# A nanobody against a Nocardia WXG100 protein

The target is a WXG100 family type VII secretion target from Nocardia.

Target sequence: MSEIEVYTEKLRTAAGDNEAVQGGLRGIIRAAENAFAVGTAAWGDDKFGAQFAEGPDGFNARMKNLIEGAESMAESYKEQAKGQYNGAKALDNAEDAGTLGFQT

Starting nanobody, numbered sequentially along the chain: DVQLVESGGGLVQPGGSLRLSCAASGDITKIFMTGWYRQAPGKQRELVATIFRNRSIYYADSVKGRFTISRDNAKNTVYLQMNSLRPEDTAVYYCNAGFEQGNSYIRSYWGQGTLVTVSS

Structure prediction before any mutation:
Amino acid sequence: MSEIEVYTEKLRTAAGDNEAVQGGLRGIIRAAENAFAVGTAAWGDDKFGAQFAEGPDGFNARMKNLIEGAESMAESYKEQAKGQYNGAKALDNAEDAGTLGFQT
Amino acid sequence: DVQLVESGGGLVQPGGSLRLSCAASGDITKIFMTGWYRQAPGKQRELVATIFRNRSIYYADSVKGRFTISRDNAKNTVYLQMNSLRPEDTAVYYCNAGFEQGNSYIRSYWGQGTLVTVSS
């Protein structure tokens, strides 16, 4: 196996790992969204429950921040995996065409 | 201030359908989630369906396949289409919206409720 083939295989493996991290973050998002929705039923319109949930450090703000932070991270991992797959594909295409000799 | 206006409740026979509407006033870009909750006499309020700003949708197991939540952003309105209604769906249905205030603060607003009665 050539060093270029080993390198492209490593890129695809790293891209797969980044996709797995994205998948885990999507699971965290779903769990946090469900907790937000279910918690809303428990608080109701009771002033005591509303004060617990609605403050800047309250349950709602914490879940929103978790959801949005995880979404931003998941998008970052998705884009990194995409770039790694595209990089591996570009190297495969360049090797097939002999173009790698021009890039030295 | 934000107000939620619910409509569409009523009396319906088992197997029938109703469509609930929840129109929100205020800046719709601030809505983080909108959901439908219900409370039957002597029961705790429970989640029915919710839709998030990122379009995630969740249903209670008891309504999956029968109820559909949707959002019309142009009208700032969330709908609950209720099909194949059963007597156990009888409850007061409440619309809830979480509005983003400054600094990630989310205020929860509730409608006054609309009664749905499923009875033969």

Every structure and binding outcome here comes from computational prediction, and none has been measured.

## CDR1, CDR2 and the target's helices

The first mutant carries M33F, in the binder's CDR1, where methionine rests against the target's Phe36. The interaction between the target and this variant is predicted to suffer. No reliable pose emerges, so there are no new contacts to inspect. Methionine can bend to fit a surface, and a rigid ring may be harder to accommodate here.

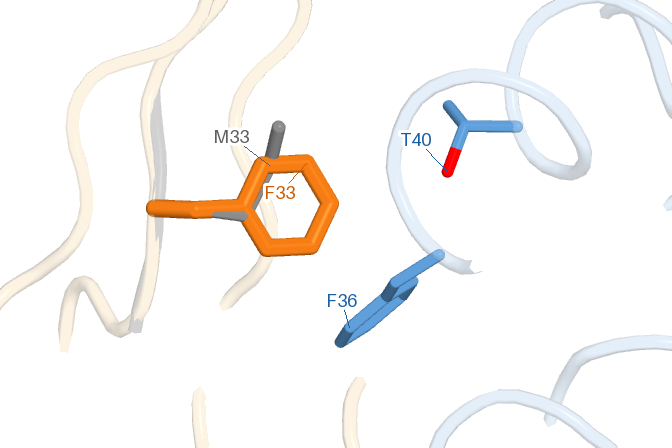
The M33F site with the target's Phe36 and Thr40, showing the old side chain in gray, the new one in orange and target residues in blue. In every panel, a dashed line is a polar contact in that particular model; the discussion ignores those that don't recur across predictions.

Next door, F32L replaces a ring that lies against the target's Phe36, Lys64 and Ile67. The binder's modelled grip loosens greatly compared with the starting design, which is still the running best. This mutant cannot be placed on the target with confidence. Leucine is also hydrophobic, so the result suggests that the site depends on the size and flat shape of phenylalanine.

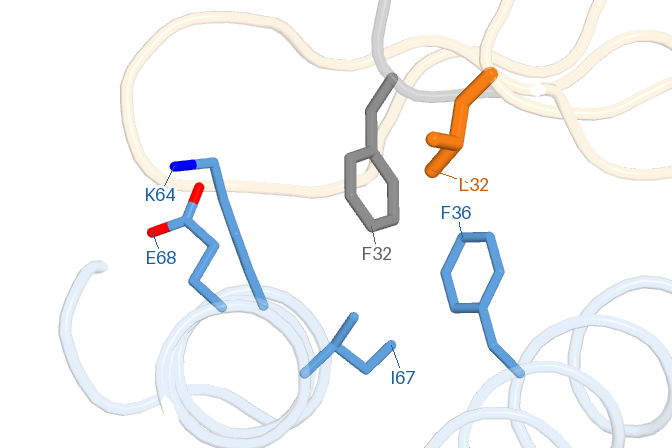
The F32L site with the target's Phe36, Lys64, Ile67 and Glu68.

T50K and R107I come together. The binder's Thr50, in CDR2, sits against the target's Ala37, while Arg107, in CDR3, only grazes the target's Glu54. Predicted binding is far worse, and the pair is dropped. There is no dependable pose. A long, charged lysine could be awkward in a close contact with alanine, but the two mutations cannot be judged separately.

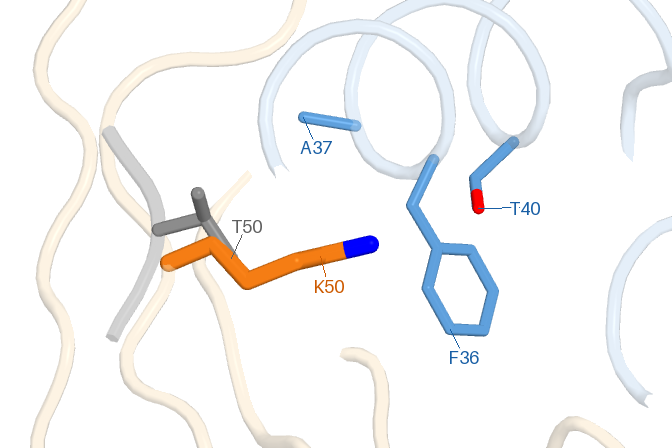
The T50K site with the target's Phe36, Ala37 and Thr40.

## Around the target's Phe36

G98A adds a methyl group at the base of CDR3, where glycine makes no steady contact with the target. The computed interaction benefits, and this mutant becomes the running best. Ala98 now touches the target's Phe36. The binder's Met33 also reaches the target's Ala37, although its Trp110 loses contact with the target's Asp45. The methyl probably fills a small gap beside the aromatic ring, and alanine may also steady the loop, since its backbone has less freedom than that of glycine.

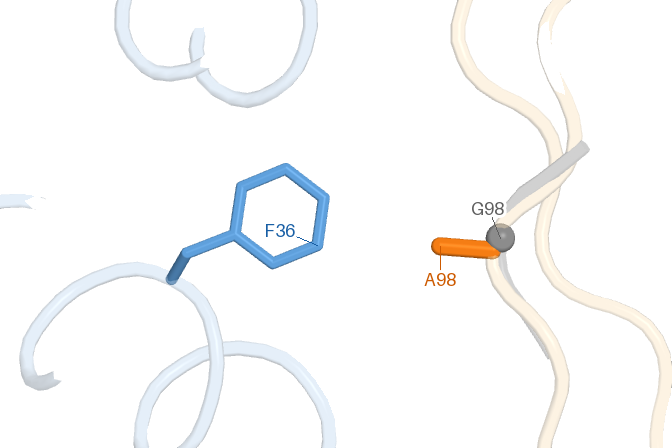
The G98A site with the target's Phe36.

With Ala98 in place, F32R exchanges the ring that meets the target's Phe36, Lys64 and Ile67 for arginine. The predicted grip becomes much weaker, and Phe32 stays. No convincing pose is found. A positive charge would be poorly suited to hydrophobic neighbors and a nearby lysine. Since uncharged leucine also fares badly, however, loss of the ring is the simpler explanation for both results.

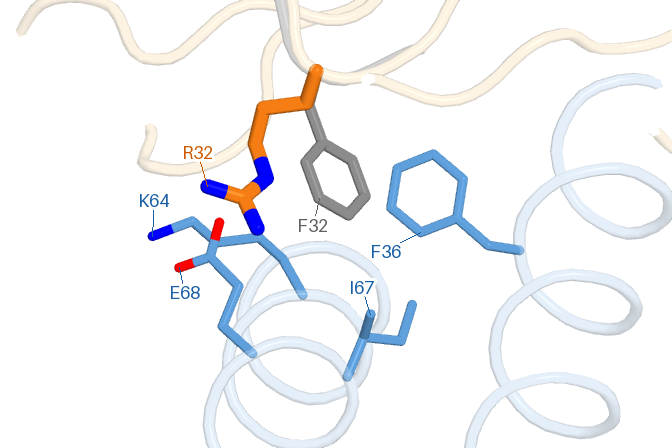
The F32R variant laid onto the earlier design's pose, with the target's Phe36, Lys64, Ile67 and Glu68.

I106V removes one carbon from a CDR3 side chain that contacts the target's Phe36, Asn60, Ala61 and Lys64. Modelled binding improves, and the mutation joins G98A in the running best. Valine keeps those contacts and adds a backbone hydrogen bond to Asn60. Nearby, the binder's Asn103 makes a backbone hydrogen bond to the target's Asn65, and its Ser104 bonds to the target's Asp57, while Trp110 no longer packs against the target's Gly44. The smaller side chain may let the loop settle where its polar groups find partners.

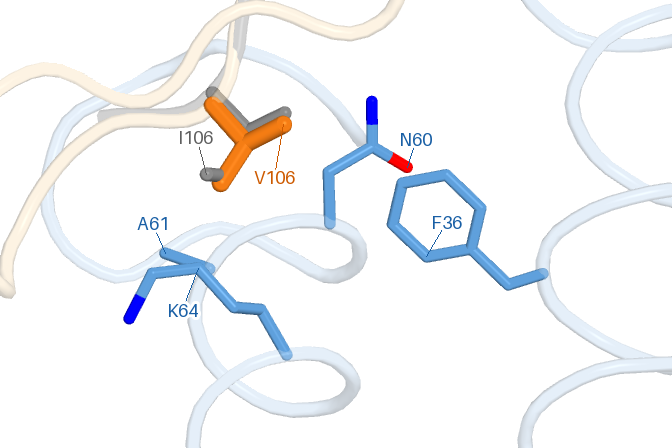
The I106V site with the target's Phe36, Asn60, Ala61 and Lys64.

F52K is paired with N103M. The binder's Phe52, in CDR2, lies over the target's Glu33 and Phe36, and Asn103 has its backbone bond to the target's Asn65. The predicted interaction suffers badly, so neither mutation is kept. The mutant has no trustworthy pose. Lysine might seem a natural partner for Glu33, but it gives up a broad packing surface. This pair alone cannot show which mutation does the damage.

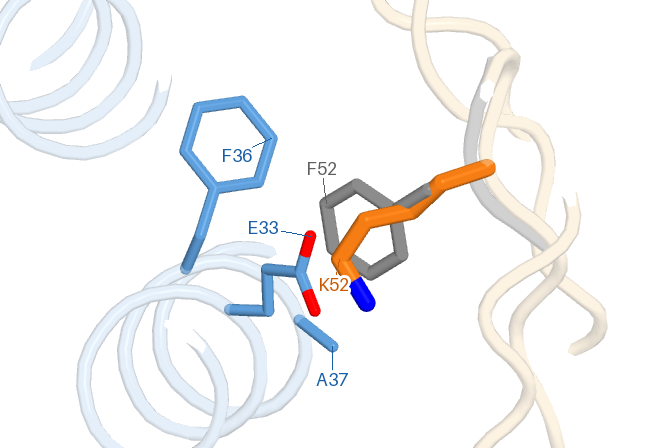
The F52K variant laid onto the earlier design's pose, with the target's Glu33, Phe36 and Ala37.

F52A, made alone, removes the same ring from the target's Glu33 and Phe36. The binder's computed hold is far weaker than that of the running best. Alanine scarcely reaches Glu33, and the binder's Met33 picks up a contact with that glutamate. Both Met33 and Thr50 lose the target's Ala37, and the binder's Tyr58 loses its hydrogen bond to Glu33. The ring therefore seems to support its neighbors' contacts as well as making its own, and its loss could be enough to explain the previous mutant.

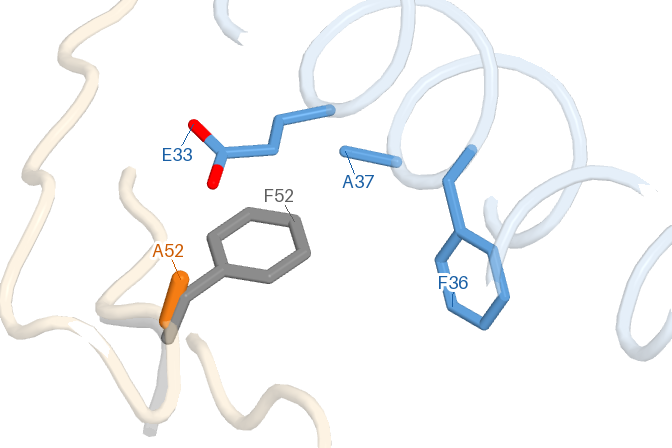
The F52A site with the target's Glu33, Phe36 and Ala37.

## Polar contacts in CDR2 and CDR3

S56N and S108N each turn a serine into asparagine. The binder's Ser56 hydrogen-bonds to the target's Glu33, and Ser108 bonds through its backbone to the target's Glu54. Predicted binding improves, and both mutations enter the running best. Asn56 keeps the bond to Glu33, while Asn108 keeps the backbone bond and adds a side-chain bond to Glu54. The binder's Met33, Phe52 and Tyr58 gain packing against the target's Thr40, Ala37 and Arg30, respectively, and Val106 loses the target's Phe36. An amide reaches farther than a serine hydroxyl and can donate to a carboxylate, which may account for the gain, but neither mutation is tested alone.

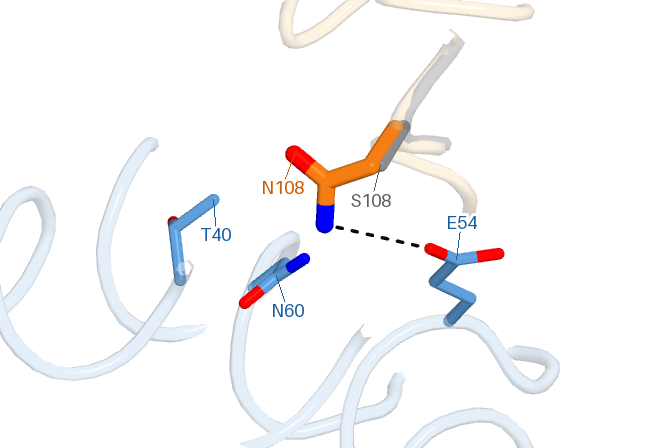
The S108N site with the target's Thr40, Glu54 and Asn60.

E100Q and Y105T both fall in CDR3. Glu100 forms a salt bridge with the target's Lys64 but also sits near the like charge of the target's Glu68, and Tyr105 rests on the target's loop residues Gly55 and Pro56. The modelled interaction is essentially unaffected, and the running best stands. Gln100 still lies against Lys64, without the salt bridge or the repulsion, and the binder's Arg53 is no longer close to that lysine. Thr105 only brushes the target's Glu54, Pro56 and Ala61. Lost attraction and relieved repulsion may roughly cancel, and the tyrosine ring seems dispensable in this combination.

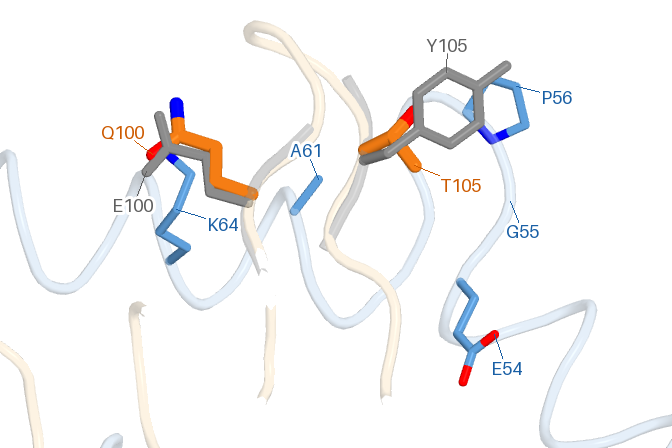
The Y105T and E100Q sites with the target's Glu54, Gly55, Pro56, Ala61 and Lys64.

Y58H changes a CDR2 ring that contacts the target's Arg30, Glu33 and Asn34 and hydrogen-bonds to Glu33. The predicted grip stays about as it was, so tyrosine is retained. Histidine reproduces the packing and the hydrogen bond. Both side chains offer a flat ring with a hydrogen-bond donor, which is probably why they are interchangeable here.

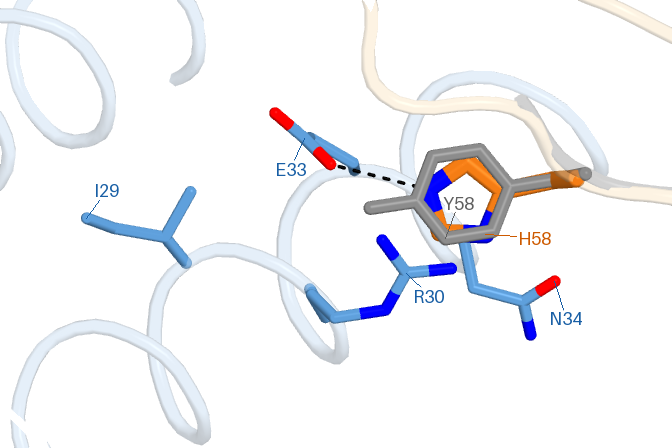
The Y58H site with the target's Ile29, Arg30, Glu33 and Asn34.

## The CDR3 loop and the CDR2 face

V106K puts lysine where valine nestles against the target's Asn60, Ala61 and Lys64 and makes a backbone bond to Asn60. Computed binding suffers greatly, and valine stays. Lys106 has only glancing contact with the target's Glu54 and Asn60. The binder's Phe32 also loses the target's Lys64 and Ile67, and Met33 loses the target's Thr40. A long, positive side chain beside Lys64 probably unseats this part of the interface, consistent with a snug site that prefers valine even to isoleucine.

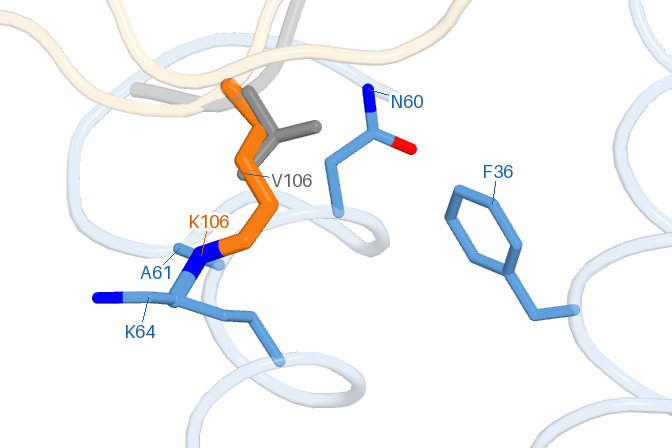
The V106K site with the target's Phe36, Asn60, Ala61 and Lys64.

N103D comes with R107L. In the running best, the binder's Asn103 only skims the target's Asp57, Ala61 and Asn65, and Arg107 lies against the target's Glu54. The predicted interaction changes little, and the pair is not carried forward. Asp103 makes a backbone hydrogen bond to Asn65, and Leu107 hardly reaches Glu54. Neither original side chain appears essential. That points toward T50K and F52K as the likelier culprits in the earlier pairs, though the replacements at 103 and 107 were different there.

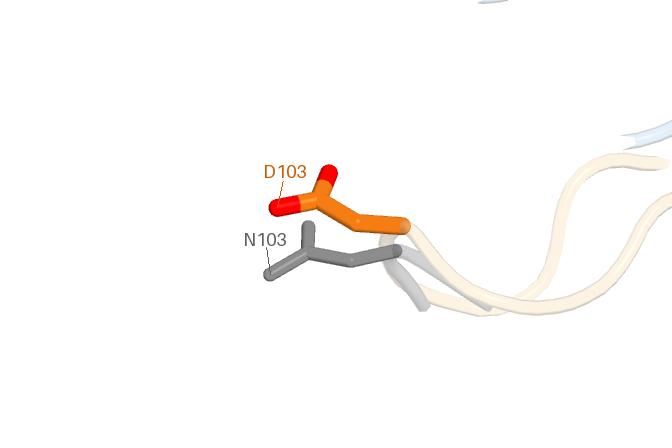
The N103D site, with no target residue close enough to be drawn.

F52L returns to the CDR2 ring, which now covers the target's Glu33, Phe36 and Ala37. The binder's modelled grip loosens, and Phe52 is kept. Of those target residues, leucine retains only Glu33. The binder's Met33 loses the target's Thr40, and its Asn54 stops packing against the target's Glu71. The setback is smaller than with alanine, though on a different background, suggesting that hydrophobic bulk helps but cannot match the ring's reach.

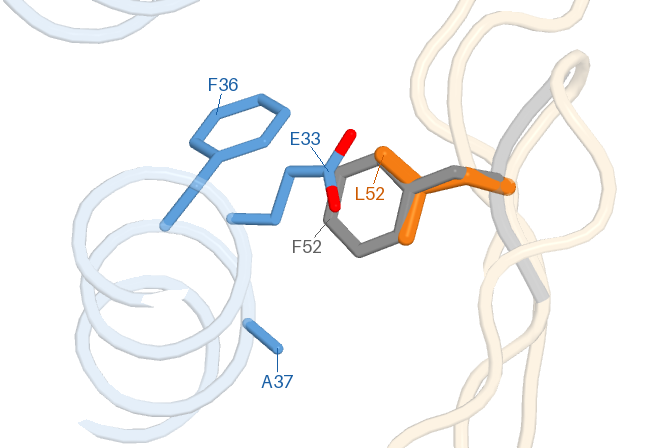
The F52L site with the target's Glu33, Phe36 and Ala37.

## The target's loop and the CDR1 patch

Y105D replaces the binder's tyrosine on the target's Gly55 and Pro56 with a short acid. Predicted binding is about the same, and the running best is unchanged. Asp105 touches Gly55 and hydrogen-bonds to its backbone. Meanwhile, the binder's Ser104 loses its bonds to the target's Asp57, and Val106 loses the target's Ala61. The gains and losses may balance. Together with the threonine variant, this suggests that position 105 accepts quite different side chains.

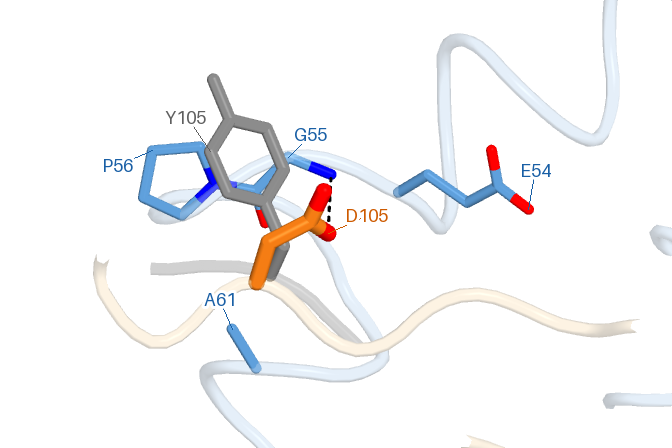
The Y105D site with the target's Glu54, Gly55, Pro56 and Ala61.

M33R alters the binder's methionine, which by now contacts the target's Phe36, Ala37 and Thr40. The interaction is predicted to suffer, and the mutation is not kept. Arginine touches Ala37 and hydrogen-bonds to Thr40 but leaves Phe36. The binder's Phe52 also loses Ala37, and Ala98 loses Phe36. The new bond apparently cannot repay the disturbed packing. Both replacements tried here are bulkier than methionine, whose slim, flexible, nonpolar chain seems to fit better.

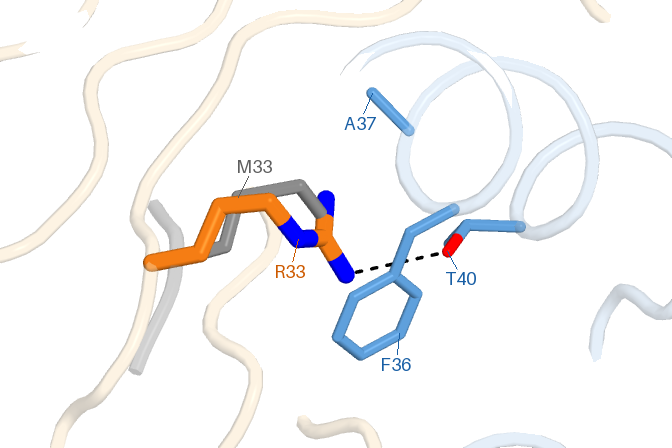
The M33R site with the target's Phe36, Ala37 and Thr40.

## What this target wants

The best design overall carries S56N, G98A, I106V and S108N. It is predicted to bind far better than the starting nanobody, with moderate confidence in the modelled interface.

Final sequence: DVQLVESGGGLVQPGGSLRLSCAASGDITKIFMTGWYRQAPGKQRELVATIFRNRNIYYADSVKGRFTISRDNAKNTVYLQMNSLRPEDTAVYYCNAAFEQGNSYVRNYWGQGTLVTVSS

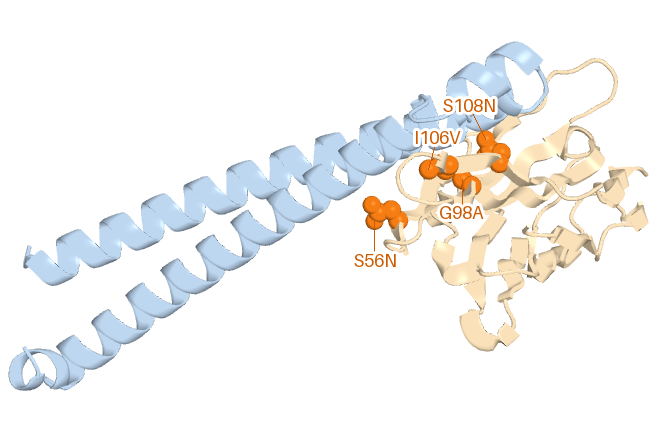
The whole final complex, with the target in pale blue, the binder in pale orange and the side chains that differ from the start as orange spheres.

The predictions favor close, nonpolar packing around the target's Phe36 and Ala37. On the binder, that means phenylalanine at 32 and 52, flexible methionine at 33 and alanine at 98, with compact valine at 106 against the target's Asn60, Ala61 and Lys64. Around this core they favor hydrogen-bond donors facing the target's Glu33 and Glu54: asparagine at 56 and 108, supported only as a pair, and tyrosine or histidine at 58. The binder's Tyr37, Arg45, Leu47, Arg53, Asn54, Ser104 and Trp110 also make contacts, but their importance is untested.

Binder positions 100, 103, 105 and 107 appear more forgiving, although only 105 is changed on its own. The predictions argue against giving up the rings at 32 and 52, adding bulk at 33, or placing long, positive side chains in the packed core. Every mutant with a new lysine or arginine at 32, 33, 50, 52 or 106 is predicted to bind worse, despite the acidic target residues nearby.